The starting design was a 93-residue helical minibinder set against a bacterial plasmid stabilization system protein. All structures and changes in binding described here were predicted by computation, and none was measured.

Starting design: MDFFDEVFKVLKEKDLSAEEKAKKVAKILGKYYKGSEKVEKYILEILSSDDAKSEIKAAKKLMKALSNESDEKVARDAFFLALMLLYSKYKNR

Target: MKLLVDPEALVEARNAAFYEDSQPGLGKAFLASVEVATEEIVRHPLMWRRIKGRFRRYLIPRFPYGLIYAIHENTIYVAAVMHLKRKPGYWIARTRRSLS

Here is the predicted structure of the unmutated complex.
Amino acid sequence: MKLLVDPEALVEARNAAFYEDSQPGLGKAFLASVEVATEEIVRHPLMWRRIKGRFRRYLIPRFPYGLIYAIHENTIYVAAVMHLKRKPGYWIARTRRSLS
Amino acid sequence: MDFFDEVFKVLKEKDLSAEEKAKKVAKILGKYYKGSEKVEKYILEILSSDDAKSEIKAAKKLMKALSNESDEKVARDAFFLALMLLYSKYKNR
Repeated sequence: MKLLVDPEALVEARNAAFYEDSQPGLGKAFLASVEVATEEIVRHPLMWRRIKGRFRRYLIPRFPYGLIYAIHENTIYVAAVMHLKRKPGYWIARTRRSLS
Repeated sequence: MDFFDEVFKVLKEKDLSAEEKAKKVAKILGKYYKGSEKVEKYILEILSSDDAKSEIKAAKKLMKALSNESDEKVARDAFFLALMLLYSKYKNR
């Protein structure tokens, strides 16, 4: 199975890690949690239920973020690293750009 | 081996230049991937840049270059490496 991470999801993960680093050690812990999250969705792509259209959300343990992903053919597409207080759906436009 | 910890140790070294850090990180990647020398220049670009927009642009190039139709593990590691470099750059500025 292939994995594709949207460039804007990288920006969101960076911003989250920087914000969490305001407390010593939490930025690095967040990075580690993101690494595990990507492994988990590849191992169990159907385990987490859809939250909007074909997109699913993996809740990152201990941090208020979700890894937003969809499955298309043999590809897992990570659309966003979303803060849970944000309104879902803003990443939908990214799909056209990344799945071309 | 803990790829995350190895890279972080290199990035935290206060006595290493951006060039030395980029070379060492690319060498760590060489344990996992062929062609990691192509990525060294993007790592250097991130570490040596002085504005966030340029750093992010280089990190996107790095992620794309490593994950070019690679298997899922390569794509995960490309994402994580790009993220770690951006994180390290902000922490050190």

The binder's fifth helix supplied most of the interface. Its Phe79 lay among target Val5, Leu10, Ala13, Val34 and Thr38, and its Leu83 against target Ala13, Arg14 and Leu31. At one end, binder Glu72 and Ala75 met target Val42 and Leu3, respectively; at the other, binder Tyr87 and Lys91 made polar contacts with target Asp21. The first and fourth helices added flanking contacts.

The first design carried K60D, E69K, F80I and Y90K, and it ranked level with the start. In the fourth helix, binder Asp60 gave up lysine's salt bridge to target Glu8. In the fifth, Ile80 touched target Val34 instead of Leu31, and Lys90 hydrogen-bonded to the backbone of target Phe18. Binder loop residue 69 remained unengaged. The swaps were not kept.

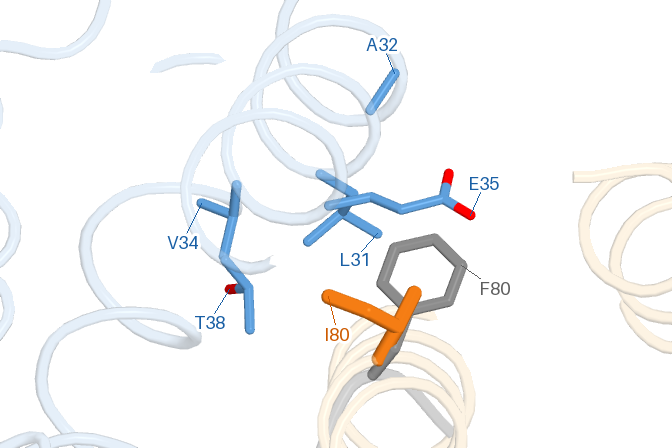
F80I, with the old side chain gray, the new one orange, and target residues including Leu31, Val34 and Glu35 blue. The close-ups each come from a single predicted structure, whose polar contacts are dashed; the discussion ignores those that don't recur across predictions.

With F8W, A75Q and Y87F, predicted binding was essentially unchanged. Binder Gln75 gained a hydrogen bond to the backbone of target Leu3, a strand residue. Binder Phe87 lost tyrosine's hydrogen bond to target Asp21 but reached Ala17 and Phe18, while binder Trp8 still leaned on target Lys28. The start remained the best design so far.

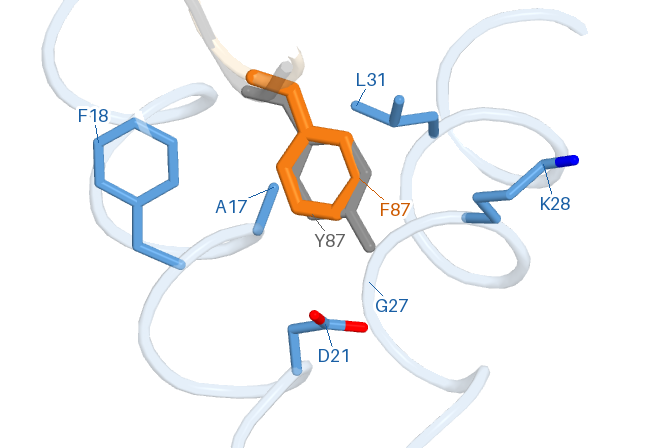
Y87F beside target Ala17, Phe18, Asp21 and Leu31.

The combination M63I, E72I, F80I and L83A was computed to be unfavorable. Binder Ile72 spread onto target Met1, Lys2 and Leu3, but binder Ile63 lost target Val5, and Ala83 only grazed the target surface. Thinner packing in the middle may have outweighed the gain at the end.

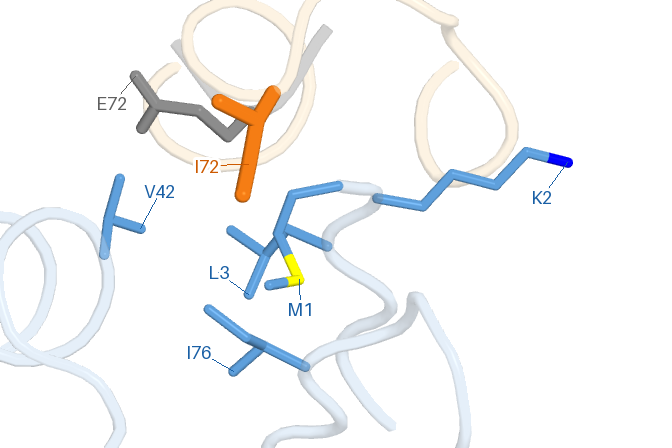
E72I near target Met1, Lys2, Leu3 and Val42.

A design with A59E, K60F, A75M and Y87N ranked far worse. It could not be placed reliably on the target, so its contacts were unknown. Binder Ala59 had just brushed target Leu10, and a carboxylate beside that hydrophobic residue was one plausible liability.

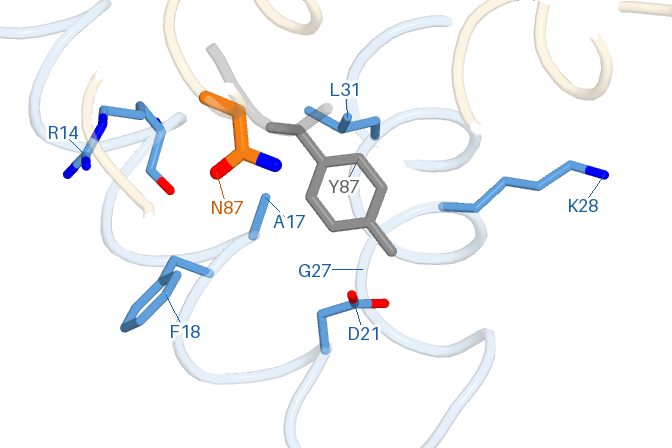
Y87N with target Ala17, Phe18, Asp21 and Leu31.

Predicted binding was much weaker with F4P, K60D, E72L and L86K, and no dependable bound arrangement emerged. Binder Leu86 had rested on target Leu10 and Arg14, where lysine would bring charge to a hydrophobic residue and a like-charged one. Proline might also have disturbed the binder's first helix.

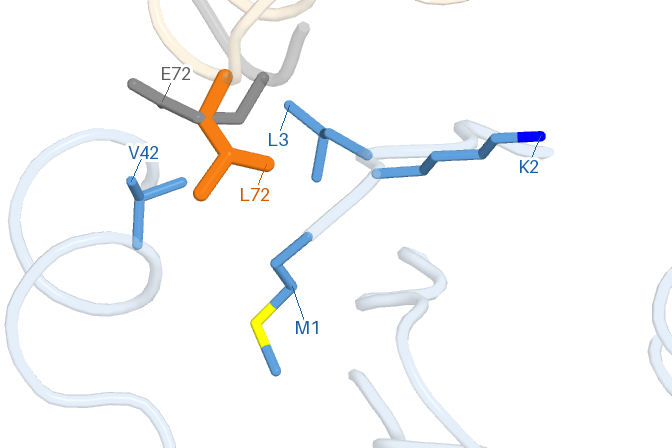
E72L alongside target Met1, Lys2, Leu3 and Val42.

Together, K23S, A59L, F80I and Y87F were predicted to be severely damaging, with the binder's placement uncertain. F80I and Y87F had each appeared in a tolerated design, so suspicion fell on enlarging binder Ala59 or replacing Lys23, a second-helix residue with no stable target contact.

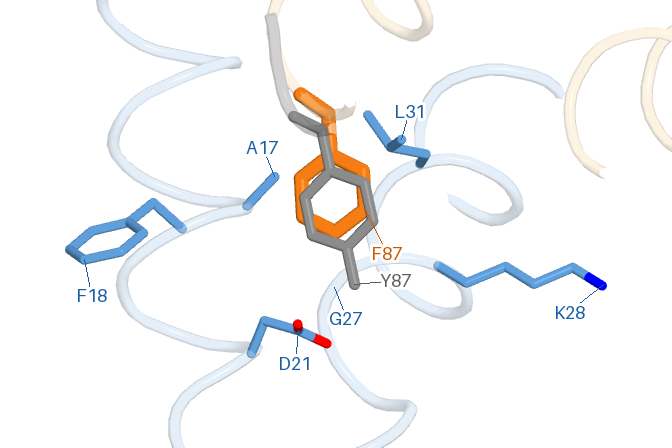
Y87F amid target Ala17, Phe18, Gly27 and Leu31.

The fourth-helix swaps I56W, A59W and K60L ranked far below the start. The original side chains had faced target Arg14, Leu10, Pro7 and Glu8. Two tryptophans may have been too bulky against that helix, though there was no trustworthy complex to confirm it.

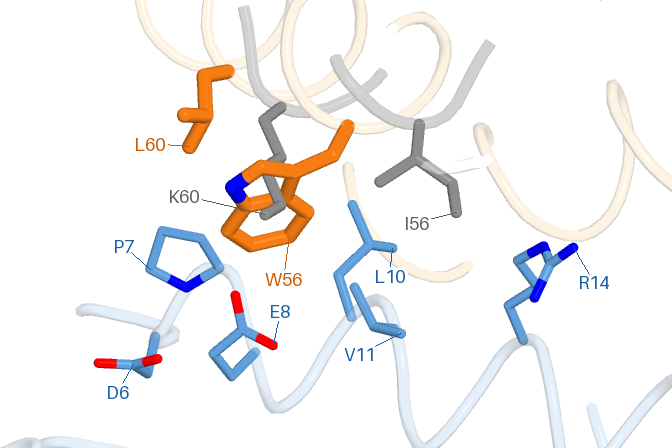
I56W and K60L, laid onto the earlier design's pose, near target Pro7, Glu8, Leu10 and Arg14.

F3K, F8W and E72L were predicted to be tolerated, without a gain, and were not carried forward. Binder Leu72 added target Met1, Lys2 and Leu3, and binder Trp8 added target Leu31; binder Lys3 stayed out of the interface. Shifts along the fourth helix, including Met63 leaving target Val5, may have offset the added packing.

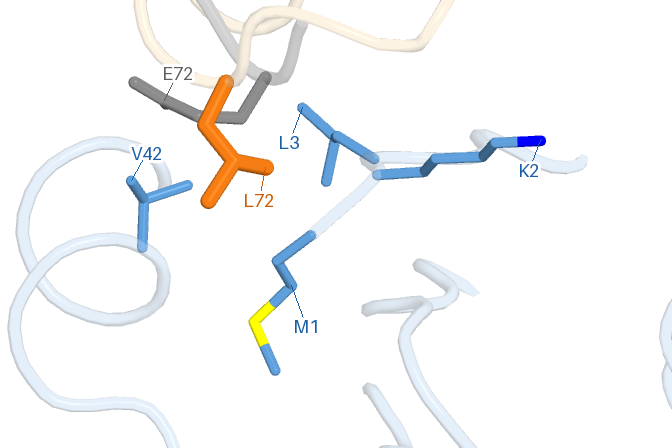
E72L facing target Met1, Lys2, Leu3 and Val42.

A design combining L62F, E72L, F80I and Y90E ranked worse. Binder Leu72 again covered the target's N-terminus, Glu90 retained the contact with target Phe18, and binder Phe62 found no steady partner on the target. The fourth helix shifted much as in the preceding design, so the contacts did not explain the decline.

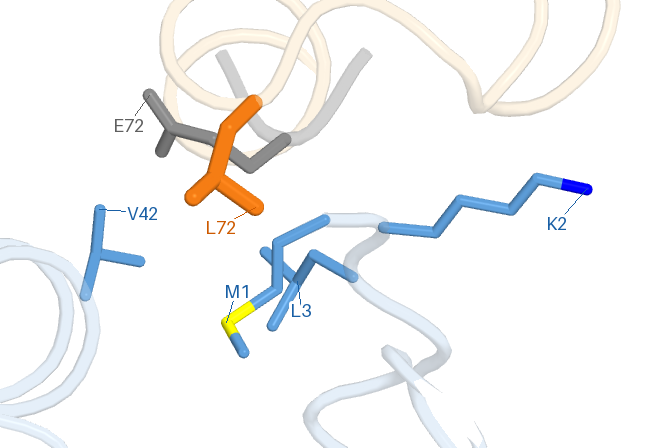
E72L against target Met1, Lys2, Leu3 and Val42.

I56E, R76H and L83W were computed to be strongly unfavorable, leaving the binding mode unresolved. Binder Leu83 had fitted between target Ala13 and Leu31, possibly too tight a space for tryptophan. Histidine also lacked the reach of binder Arg76, which had touched target Leu3, Thr38 and Glu39.

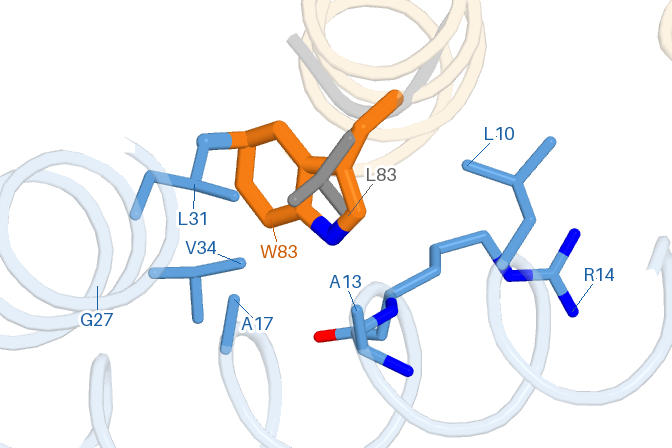
L83W among target Leu10, Ala13, Arg14 and Leu31.

With F4N, A75I, F80N and L83F, predicted binding fell sharply, and no credible placement was found. Binder Phe80 and Leu83 had both covered target Leu31. Making one polar and the other aromatic might have spoiled that fit, although neither swap was tested alone.

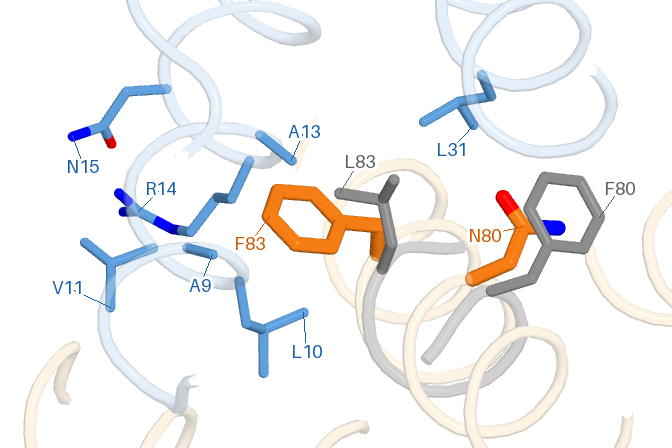
L83F and F80N, laid onto the earlier design's pose, with target Leu10, Ala13, Arg14 and Leu31.

The design bearing F4L, I56V, R76Y and L83N ranked far worse and had no well-defined position on the target. Asparagine is close to leucine in size, which suggested that binder position 83 needed hydrophobicity as well as shape, though the accompanying swaps could have contributed.

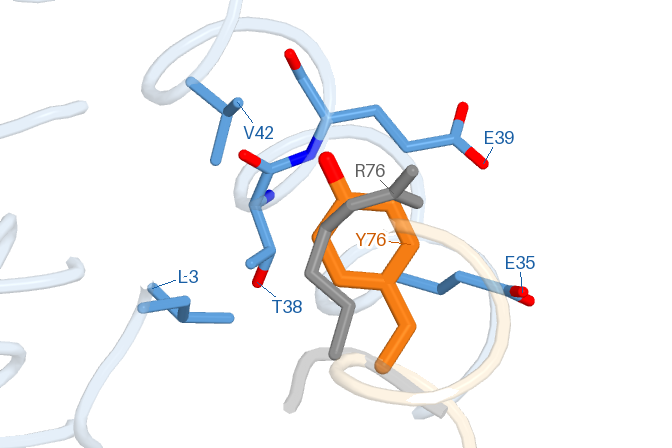
R76Y near target Leu3, Thr38, Glu39 and Val42.

F8D, F79I and Y90G were predicted to be highly damaging. Binder Ile79 touched only target Leu3 and Val5, abandoning Leu10, Ala13, Val34 and Thr38, and binder Gly90 scarcely reached target Phe18. A new salt bridge from binder Asp8 to target Lys28 apparently could not replace the lost aromatic packing.

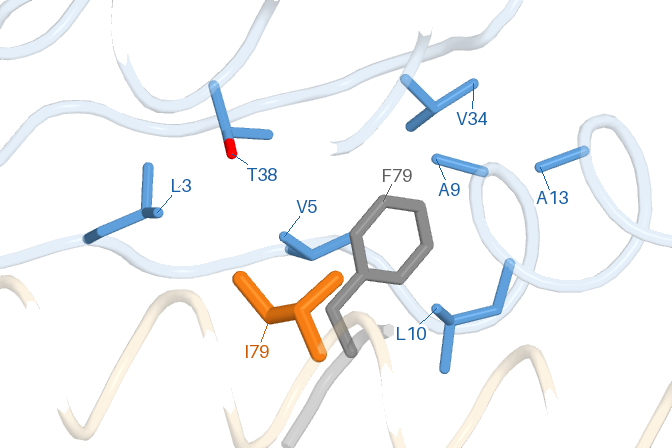
F79I with target Leu3, Val5, Leu10, Val34 and Thr38.

Predicted binding was also far weaker with F79W, L83R and K91Y. The complex was too uncertain to interpret, but the swaps added bulk and charge to the binder's hydrophobic center and removed the lysine that had paired with target Asp21. Any of these could have mattered.

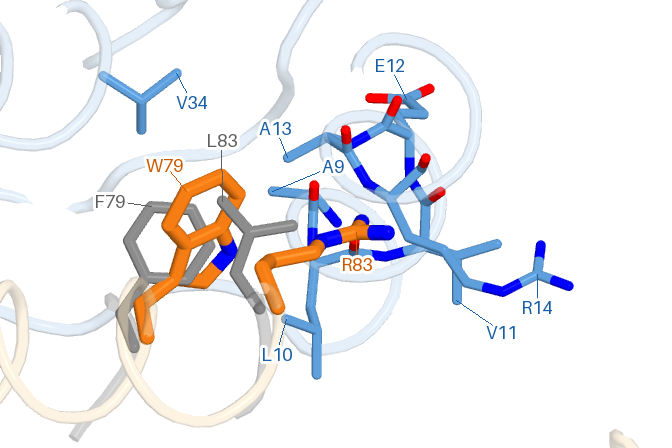
F79W and L83R, laid onto the earlier design's pose, beside target Leu10, Ala13, Arg14 and Val34.

F4N, K60D, R76A and F80R together ranked worse than the start. Binder Arg80 formed a salt bridge with target Glu35 but left Leu31, while binder Ala76 no longer reached target Leu3. Binder Asn4 and Asp60 made only glancing contacts. The new charge pair seemed a poor exchange for the lost packing.

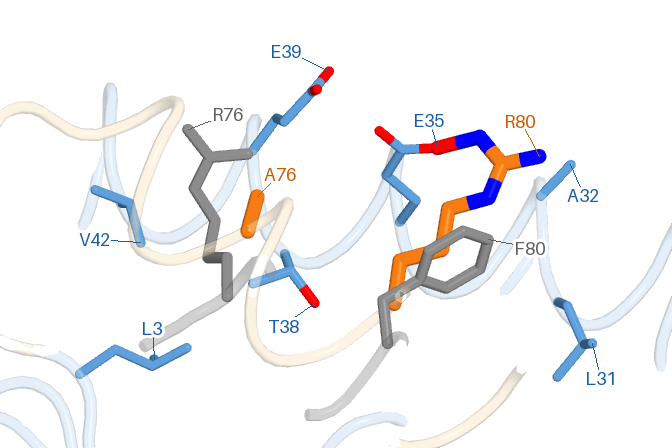
R76A and F80R near target Leu3, Leu31, Glu35 and Glu39.

With K60D, E72I, A75Q and Y87F, predicted binding was stronger, and this became the best design so far. Binder Ile72 extended from target Val42 onto Met1, Lys2 and Leu3, and binder Gln75 hydrogen-bonded to the target's Leu3 backbone. Binder Phe87 traded its hydrogen bond for contact with target Ala17 and Phe18, while binder Asp60 kept target Pro7 but lost Glu8. A closer fit at both ends of the fifth helix was a plausible cause, but no single swap could be credited.

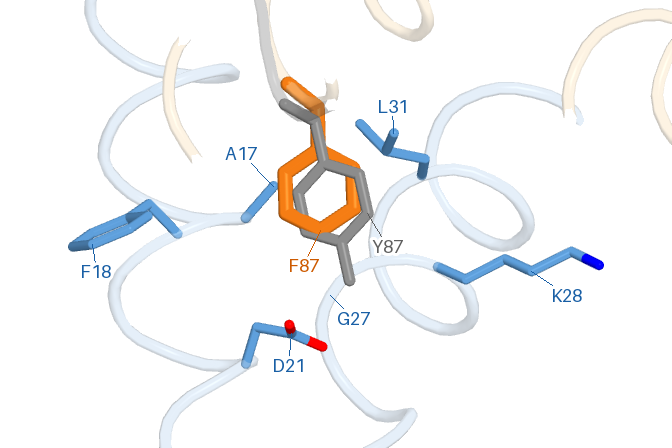
Y87F next to target Ala17, Phe18, Asp21 and Gly27.

Adding K12D, F80I and Y90E to that design was computed to be favorable, and all three were kept. In the first helix, binder Asp12 replaced an unengaged lysine and formed a salt bridge with target Lys28. Binder Ile80 moved from target Leu31 and Ala32 to Val34, as binder Phe4 picked up target Leu31. Binder Glu90 stayed against target Arg14 and Phe18, and binder Arg76 paired with target Glu39. F80I and Y90E had appeared together in a worse-ranked design, so the gain may have depended on Asp12 or the changed background.

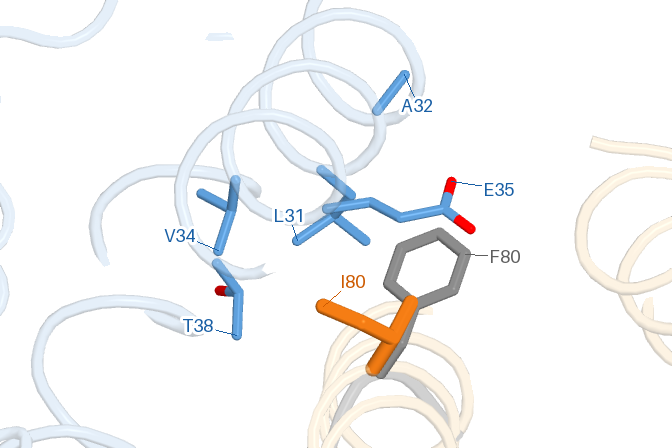
F80I beside target Leu31, Ala32, Val34 and Glu35.

This design was the best overall. Carrying K12D, K60D, E72I, A75Q, F80I, Y87F and Y90E, it ranked far better than the start and had a confidently predicted interface.

Final design: MDFFDEVFKVLDEKDLSAEEKAKKVAKILGKYYKGSEKVEKYILEILSSDDAKSEIKAADKLMKALSNESDIKVQRDAFILALMLLFSKEKNR

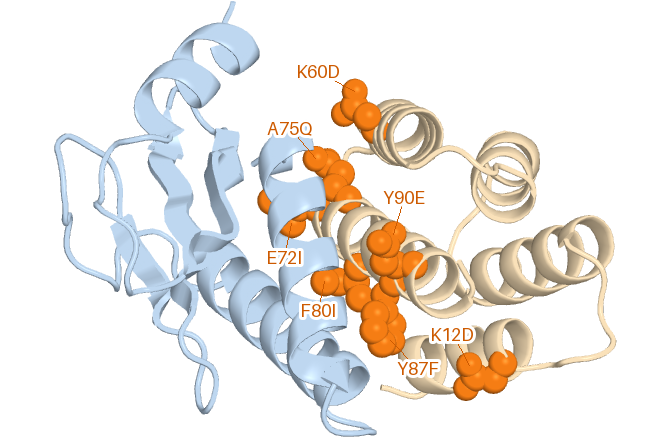
The final complex, with the target pale blue, the binder pale orange, and side chains that differ from the start as orange spheres.

The predictions favored a hydrophobic center of binder Phe79 and Leu83, supported by Met63, over target Val5, Leu10, Ala13, Leu31 and Val34. At the ends of the fifth helix, they favored a combination of an aliphatic residue at binder position 72, a glutamine at 75 reaching the target's strand backbone, and phenylalanine at 87. Complementary charges sat around the edge, with binder Asp12, Arg76 and Lys91 meeting target Lys28, Glu39 and Asp21, respectively. Binder positions 60, 80 and 90 accepted some variation, and the salt bridge to target Glu8 was dispensable. The changes to avoid, each seen only alongside other swaps, were replacing binder Phe79, Leu83 or Arg76, enlarging Ala59, and putting a positive charge in place of Leu86.